# Side-chain preferences of a minibinder against Lolium Flowering-promoting factor 1-like protein 5

The binder covers a surface of Flowering-promoting factor 1-like protein 5 from Lolium that is built from strands near the N-terminus, a loop with its neighbouring strands, and one face of a helix.

Target sequence: MSAGGVWVFKNGTMELDHEAGTTKNALVYVPANETIRSLEMLERRLGSLGWERYYEDLAVVQLHKRDGSIDLISVPRDFSRLRSTHMYDIVVKNRDQFKVVDVPASGSTSSSTN

Starting binder, 66 residues: PPLYNIAPLFNEFLTILAKIVGKKGKLDLKDISDKKVKKALDELAKEYGDEIKDPVLDYFEFFKNQ

The binder's N-terminal loop runs along target Ile70 and Leu72. Its first helix and the following loop cover target Trp7 and Met14, while its third helix lies against target Tyr88, Asp89, Val92 and Arg95.

All structures are computed, and every statement about binding is a prediction from a modelled interface rather than a measurement. Each variant is built on the incumbent, the best design so far, and compared with it.

## The N-terminal loop and the third helix

The model says that binder Leu3 to Thr, together with Asp58 to Gln, weakens the interface. Leu3 packs against target Tyr54, Ile70 and Leu72, whereas Asp58 only grazes target Arg95. The variant has no reliable pose, so its contacts cannot be read. Threonine may be too short for the hydrophobic patch, but the two substitutions are not separated.

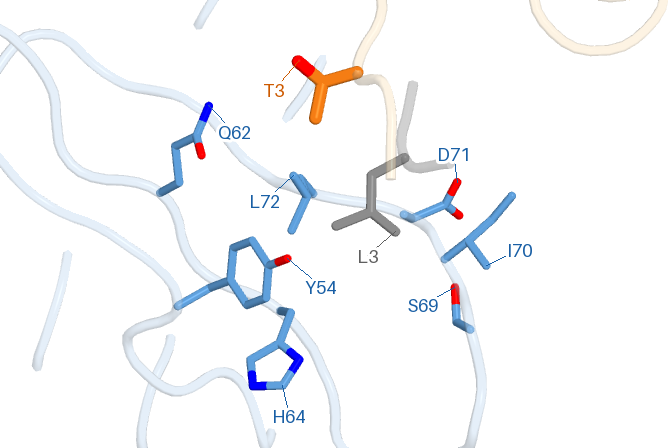
Leu3 to Thr near target Tyr54, Ile70 and Leu72, with the old side chain in gray, the new one in orange and target residues in blue. In every panel, a dashed line is a polar contact in that particular model; some don't hold up in repeat predictions, and the text doesn't count them.

If Leu3 to Lys and Tyr59 to Met are introduced into the binder, binding is predicted to weaken. Tyr59, in the third helix, hydrogen-bonds to target Asp89 and packs against both Asp89 and Val92. Methionine has neither the hydroxyl nor the ring. The model cannot place this variant with confidence, and either substitution could be responsible.

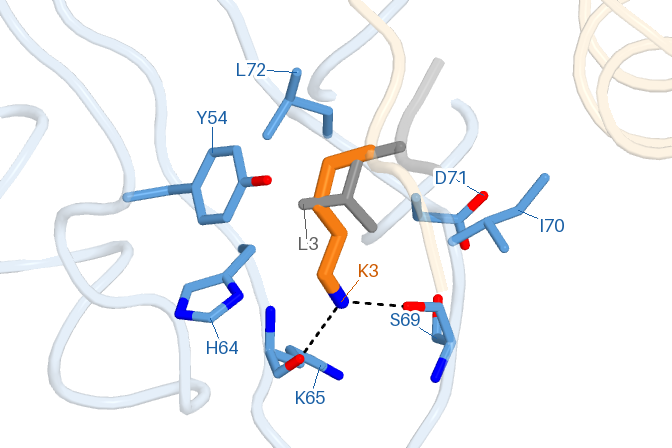
Leu3 to Lys beside target Tyr54, His64, Lys65 and Ser69 to Leu72.

Under Phe62 to Gln, the modelled interface becomes weaker. Binder Phe62 rests on target Val92 and Arg95, and no dependable pose emerges once it is replaced. As this is a single substitution, it suggests that a flexible polar amide is a poor replacement for an aromatic face at this site.

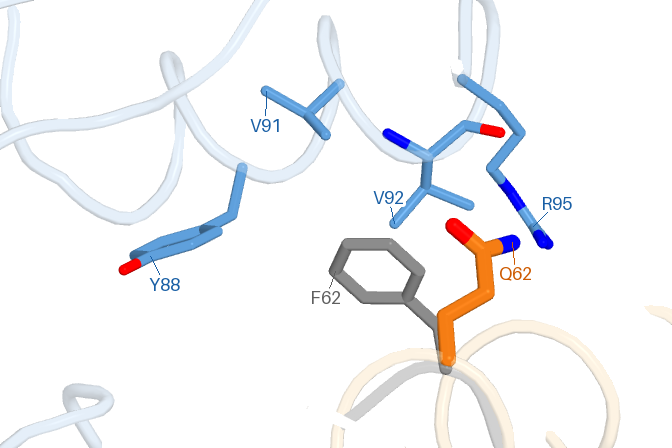
Phe62 to Gln, laid onto the incumbent's pose, with target Tyr88, Val91, Val92 and Arg95.

For Tyr4 to Met with Tyr59 to Leu, the prediction is that binding goes down. Binder Tyr4 forms backbone hydrogen bonds with target Ile70 and Leu72 and also packs against Ile70. Methionine could in principle keep the backbone bonds, but leucine at 59 cannot hydrogen-bond to target Asp89 through its side chain. The pose is uncertain, and the two effects remain entangled.

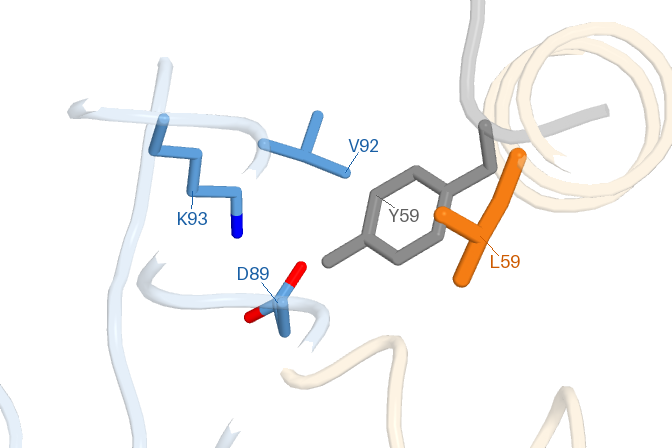
Tyr59 to Leu near target Asp89, Val92 and Lys93.

For this binder, Ala18 to Leu with Phe62 to Leu is expected to hinder binding. Ala18, in the first helix, sits against target Trp7, where a larger side chain may be crowded. Leucine at 62 stays hydrophobic but gives up the flat ring that covers target Val92 and Arg95. Without a trustworthy pose, both explanations are tentative.

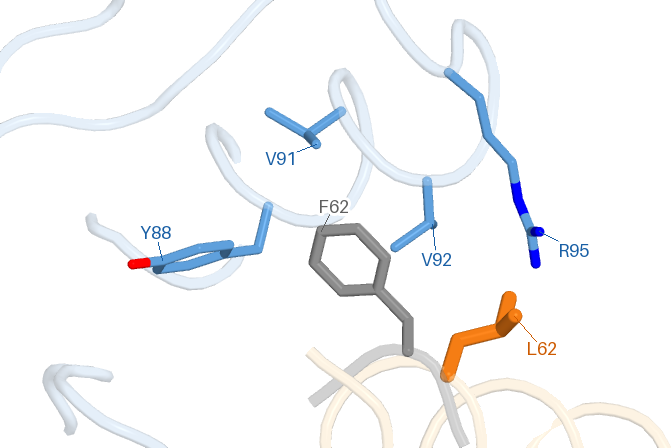
Phe62 to Leu beside target Tyr88, Val91, Val92 and Arg95.

Once Leu3 to Pro and Tyr59 to Thr are introduced, the predicted interaction weakens. Proline restricts the backbone next to the hydrogen bonds made by binder Tyr4. Threonine keeps a hydroxyl at 59, but probably holds it too close to the helix to reach target Asp89. The model settles on no clear arrangement, and the starting design remains the incumbent.

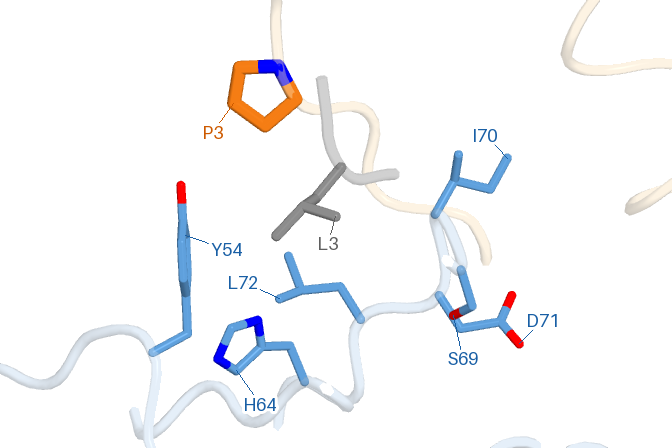
Leu3 to Pro, laid onto the incumbent's pose, near target Tyr54, Ile70 and Leu72.

According to the model, Leu3 to Lys with Phe62 to Trp strengthens the interface. Lys3 keeps the leucine's packing on target Tyr54, Ile70 and Leu72, adds His64, and hydrogen-bonds to the backbone of Lys65 and Ser69. Lysine suits such a site because its carbon chain can lie on a hydrophobic patch while its amino group reaches backbone carbonyls beyond. The larger ring of Trp62 retains target Val92 and Arg95 and extends to Tyr88 and Val91.

Both positions gain contacts, so neither takes sole credit, and both are carried into the new incumbent. The earlier loss with Lys3 may therefore have come from its partner, Met59.

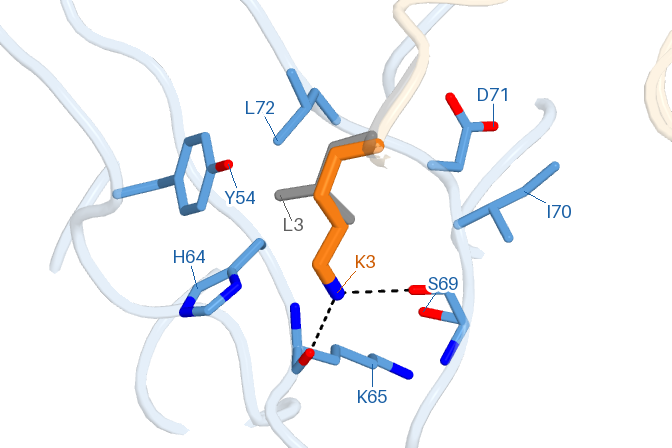
Leu3 to Lys with target Tyr54, His64, Lys65, Ser69, Ile70 and Leu72.

## Contacts along the target helix and loop

If Asn11 to Phe and Trp62 to Phe are made together, binding is expected to weaken. Binder Asn11, in the first helix, hydrogen-bonds to the backbone of target Trp7. Phenylalanine exchanges that bond for packing on Trp7 and Thr85. At 62, the smaller ring keeps target Val91, Val92 and Arg95 but loses Tyr88. Either loss could outweigh the new packing.

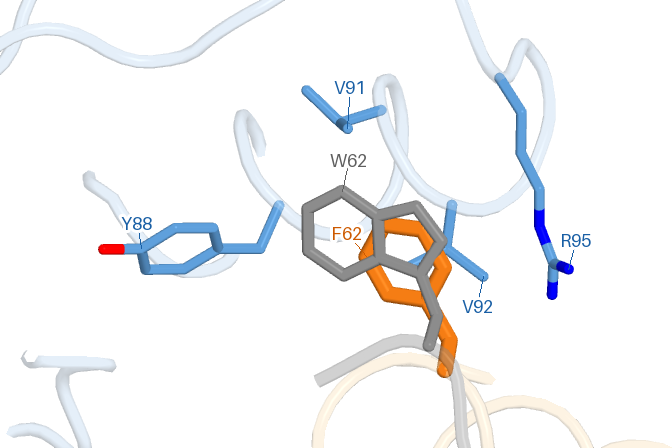
Trp62 to Phe against target Tyr88, Val91, Val92 and Arg95.

With Tyr59 to Leu alone, the computed interface becomes much weaker. The substitution removes the hydroxyl that bonds to target Asp89 and the ring that lies on Asp89 and Val92, and the complex is no longer confidently placed. This isolates the importance of binder Tyr59 and fits the earlier losses involving Met, Leu and Thr there, although it does not separate hydroxyl from ring.

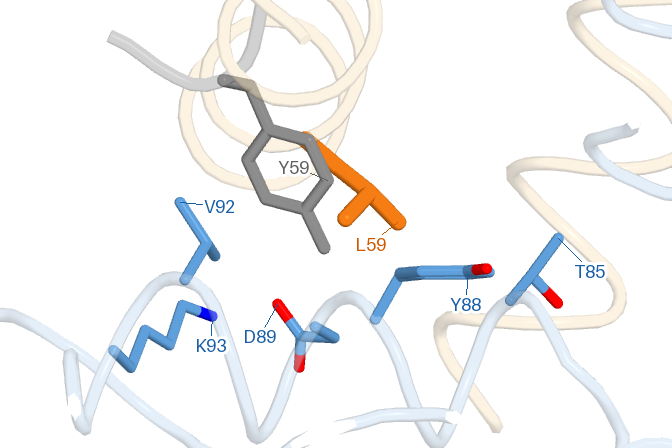
Tyr59 to Leu among target Thr85, Tyr88, Asp89, Val92 and Lys93.

The call for Lys3 to Arg with Tyr59 to Met is that predicted binding falls sharply. Arginine keeps the positive charge but changes the group that meets the backbone of target Lys65 and Ser69, while methionine forfeits the hydrogen bond to target Asp89. No reliable pose is available to show which matters more.

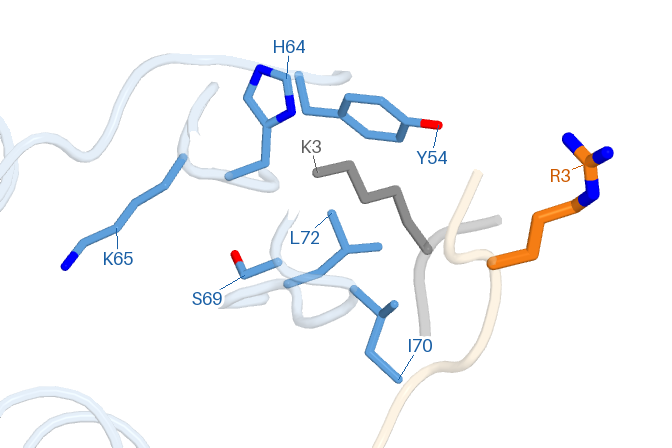
Lys3 to Arg, laid onto the incumbent's pose, near target His64, Lys65 and Ser69.

## The first helix and the target's N-terminal strands

In this binder, Pro8 to Ala is predicted to help binding. Pro8 has no persistent contact with the target, and Ala8 merely brushes target Met1, so the contacts do not explain the gain. Alanine restores a backbone NH and may let the first helix settle more favorably. The variant becomes the incumbent.

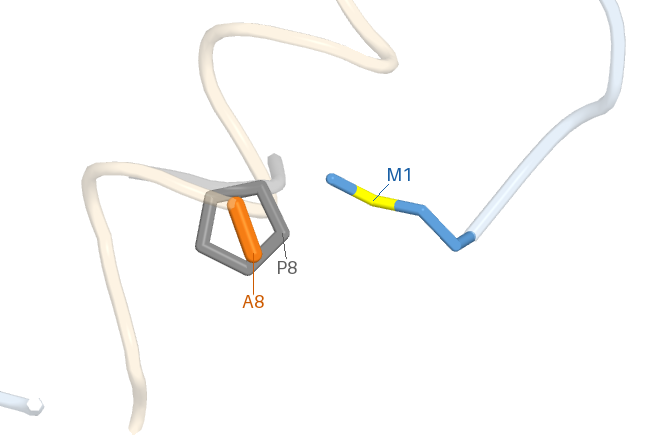
Pro8 to Ala near target Met1.

After Ala8 to Ser and Leu27 to Phe are introduced, the modelled interaction weakens. Ser8 loses the faint contact with target Met1. In the loop after the first helix, Phe27 keeps the leucine's packing on target Trp7 and its backbone hydrogen bond with Met14. Elsewhere, binder Asn5 and the Ile6 backbone gain hydrogen bonds to target Ser74 and Asp71, respectively, and binder Phe10 packs on target Met14. The contacts thus give no clear reason for the decline, and neither substitution is kept.

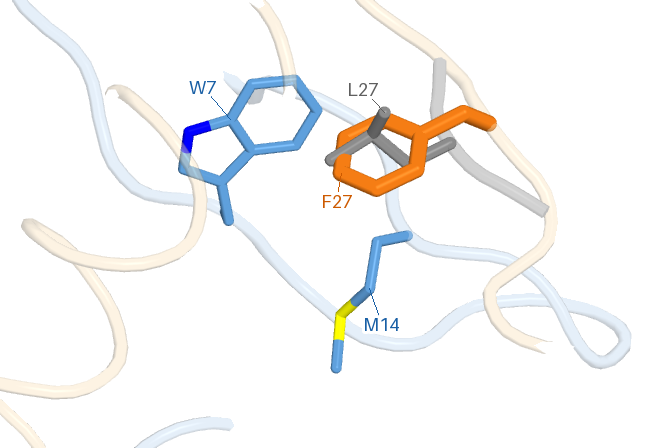
Leu27 to Phe beside target Trp7 and Met14.

## The third helix and the loop around target Ile70

The model says that Phe60 to Tyr leaves the interface essentially intact. Although binder position 60 directly follows Tyr59, neither ring makes steady contact with the target, so the added hydroxyl has no evident partner there. The incumbent is unchanged.

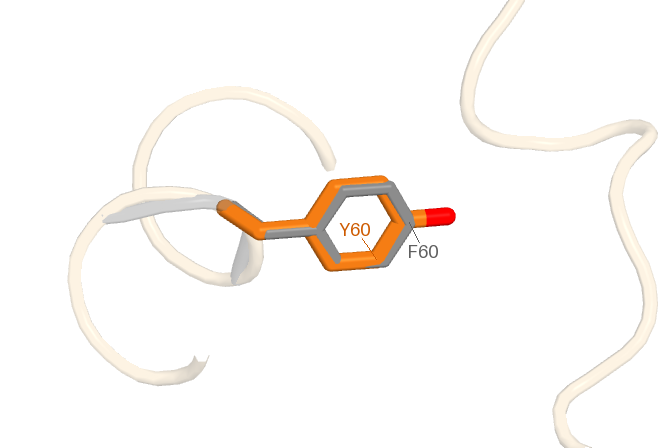
Phe60 to Tyr, with no target residue close enough to be drawn.

If Lys3 to Arg is introduced on its own, binding is predicted to weaken greatly. Arg3 still packs on target Tyr54, Ile70 and Leu72, and it hydrogen-bonds to His64. However, it loses the packing on His64 and the hydrogen bonds to the backbone of Lys65 and Ser69. Positive charge is evidently not enough: the compact amino group of lysine appears to fit this loop better than a broad, planar guanidinium.

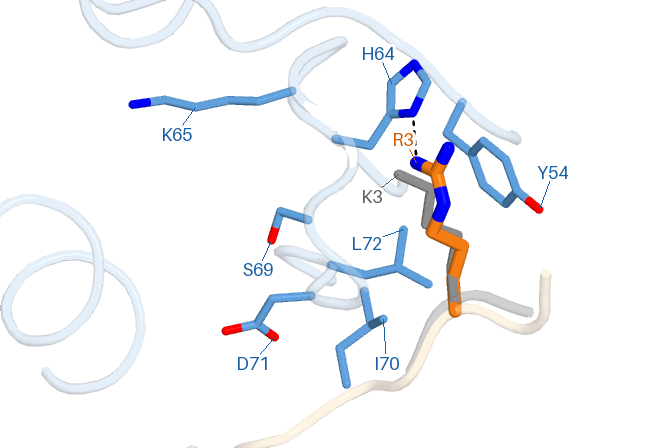
Lys3 to Arg with target Tyr54, His64, Lys65, Ser69, Ile70 and Leu72.

Under Ile6 to Leu and Trp62 to Tyr, the predicted interface becomes far weaker. Leu6, in the first helix, packs on target Asp71 as isoleucine does. Tyr62 keeps target Val91, Val92 and Arg95 but, like phenylalanine, misses Tyr88. Binder Asp28 also loses its contact with target Thr13. The pattern is consistent with a preference for the two-ring indole, though a cost from Leu6 cannot be excluded.

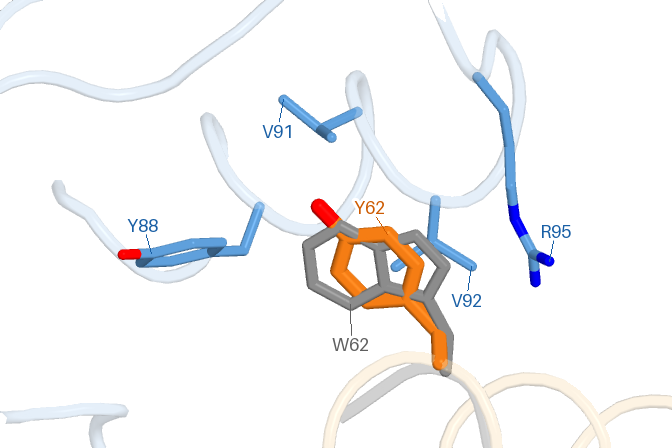
Trp62 to Tyr against target Tyr88, Val91, Val92 and Arg95.

For Glu51 to Phe with Phe60 to Tyr, the model's call is that binding goes up. In the third helix, Glu51 only skims target Ile70, whereas Phe51 packs against it, giving that hydrophobic side chain a nonpolar partner. Tyr60 again stays clear of the target. The backbone of binder Ile6 gains a hydrogen bond to target Asp71, while binder Pro55 loses its packing on Ile70. Because Tyr60 alone is about neutral, Phe51 is the likelier source of the gain. Both substitutions enter the incumbent.

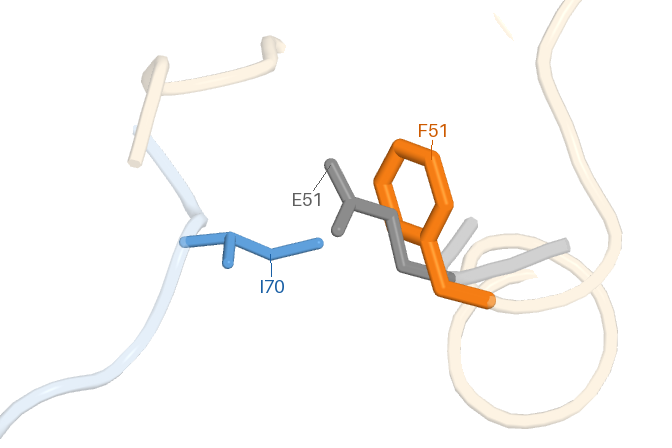
Glu51 to Phe beside target Ile70.

## The hydrophobic surface around target Met14

For this binder, Leu14 to Tyr with Phe63 to Tyr is expected to hinder binding severely. Binder Leu14 packs on target Trp7 and Met14, and binder Phe63 on target Phe9, Met14, Tyr88 and Val92. Both substitutions add bulk and a hydroxyl to a largely nonpolar environment, which may cause crowding or bury an unpaired polar group. The variant yields no dependable pose, and the cost cannot be assigned to either position.

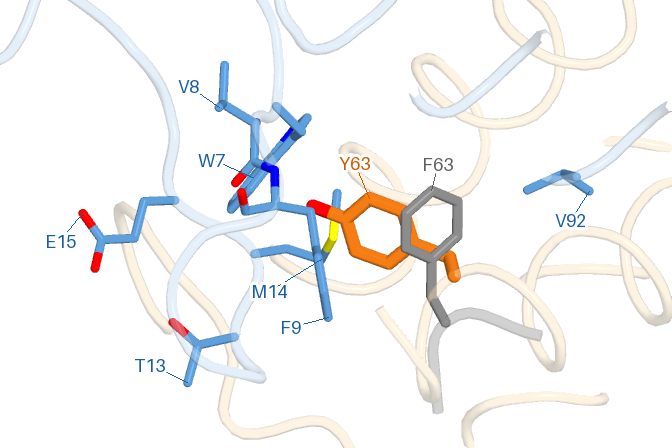
Phe63 to Tyr, laid onto the incumbent's pose, near target Trp7, Phe9, Met14 and Val92.

## The resulting design and the target's preferences

The best design carries Leu3 to Lys, Pro8 to Ala, Glu51 to Phe, Phe60 to Tyr and Phe62 to Trp. Its interface is confidently modelled, and it is predicted to bind far better than the starting design.

Final binder: PPKYNIAALFNEFLTILAKIVGKKGKLDLKDISDKKVKKALDELAKEYGDFIKDPVLDYYEWFKNQ

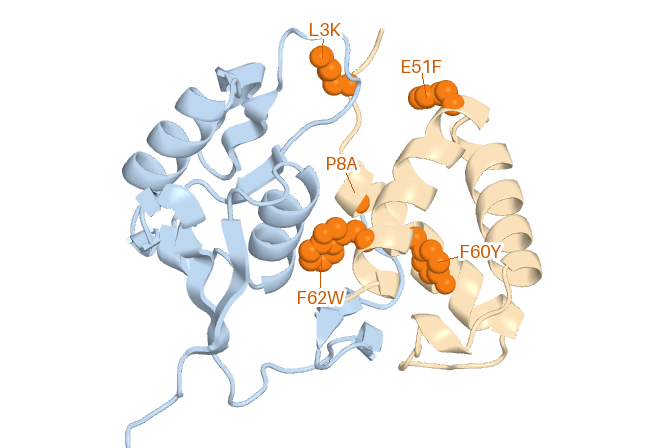
The whole final complex, with the target in pale blue, the binder in pale orange and side chains that differ from the start as orange spheres.

Along the target helix, the predictions favor tyrosine at binder position 59, hydrogen-bonded to Asp89, and tryptophan at 62, spanning Tyr88, Val91, Val92 and Arg95. Binder Asp58 adds a salt bridge to Arg95 in the final model. At the target loop, they favor lysine at 3, which combines hydrophobic packing with hydrogen bonds to His64 and the backbone of Lys65 and Ser69, and probably phenylalanine at 51 against Ile70. Alanine is preferred to proline at 8, while 60 accepts either phenylalanine or tyrosine.

Around target Trp7, Phe9 and Met14, the favored design keeps nonpolar Leu14, Ala18, Leu27 and Phe63, along with Asn11 for hydrogen bonding to the target backbone, although these positions are varied only in pairs. It also preserves the backbone pairing made by binder residues 4, 25 and 27. The clearest substitutions to avoid are arginine at 3, leucine at 59 and glutamine at 62. More tentatively, the predictions disfavor smaller rings at 62 and added bulk or hydroxyls on the hydrophobic surface around target Met14.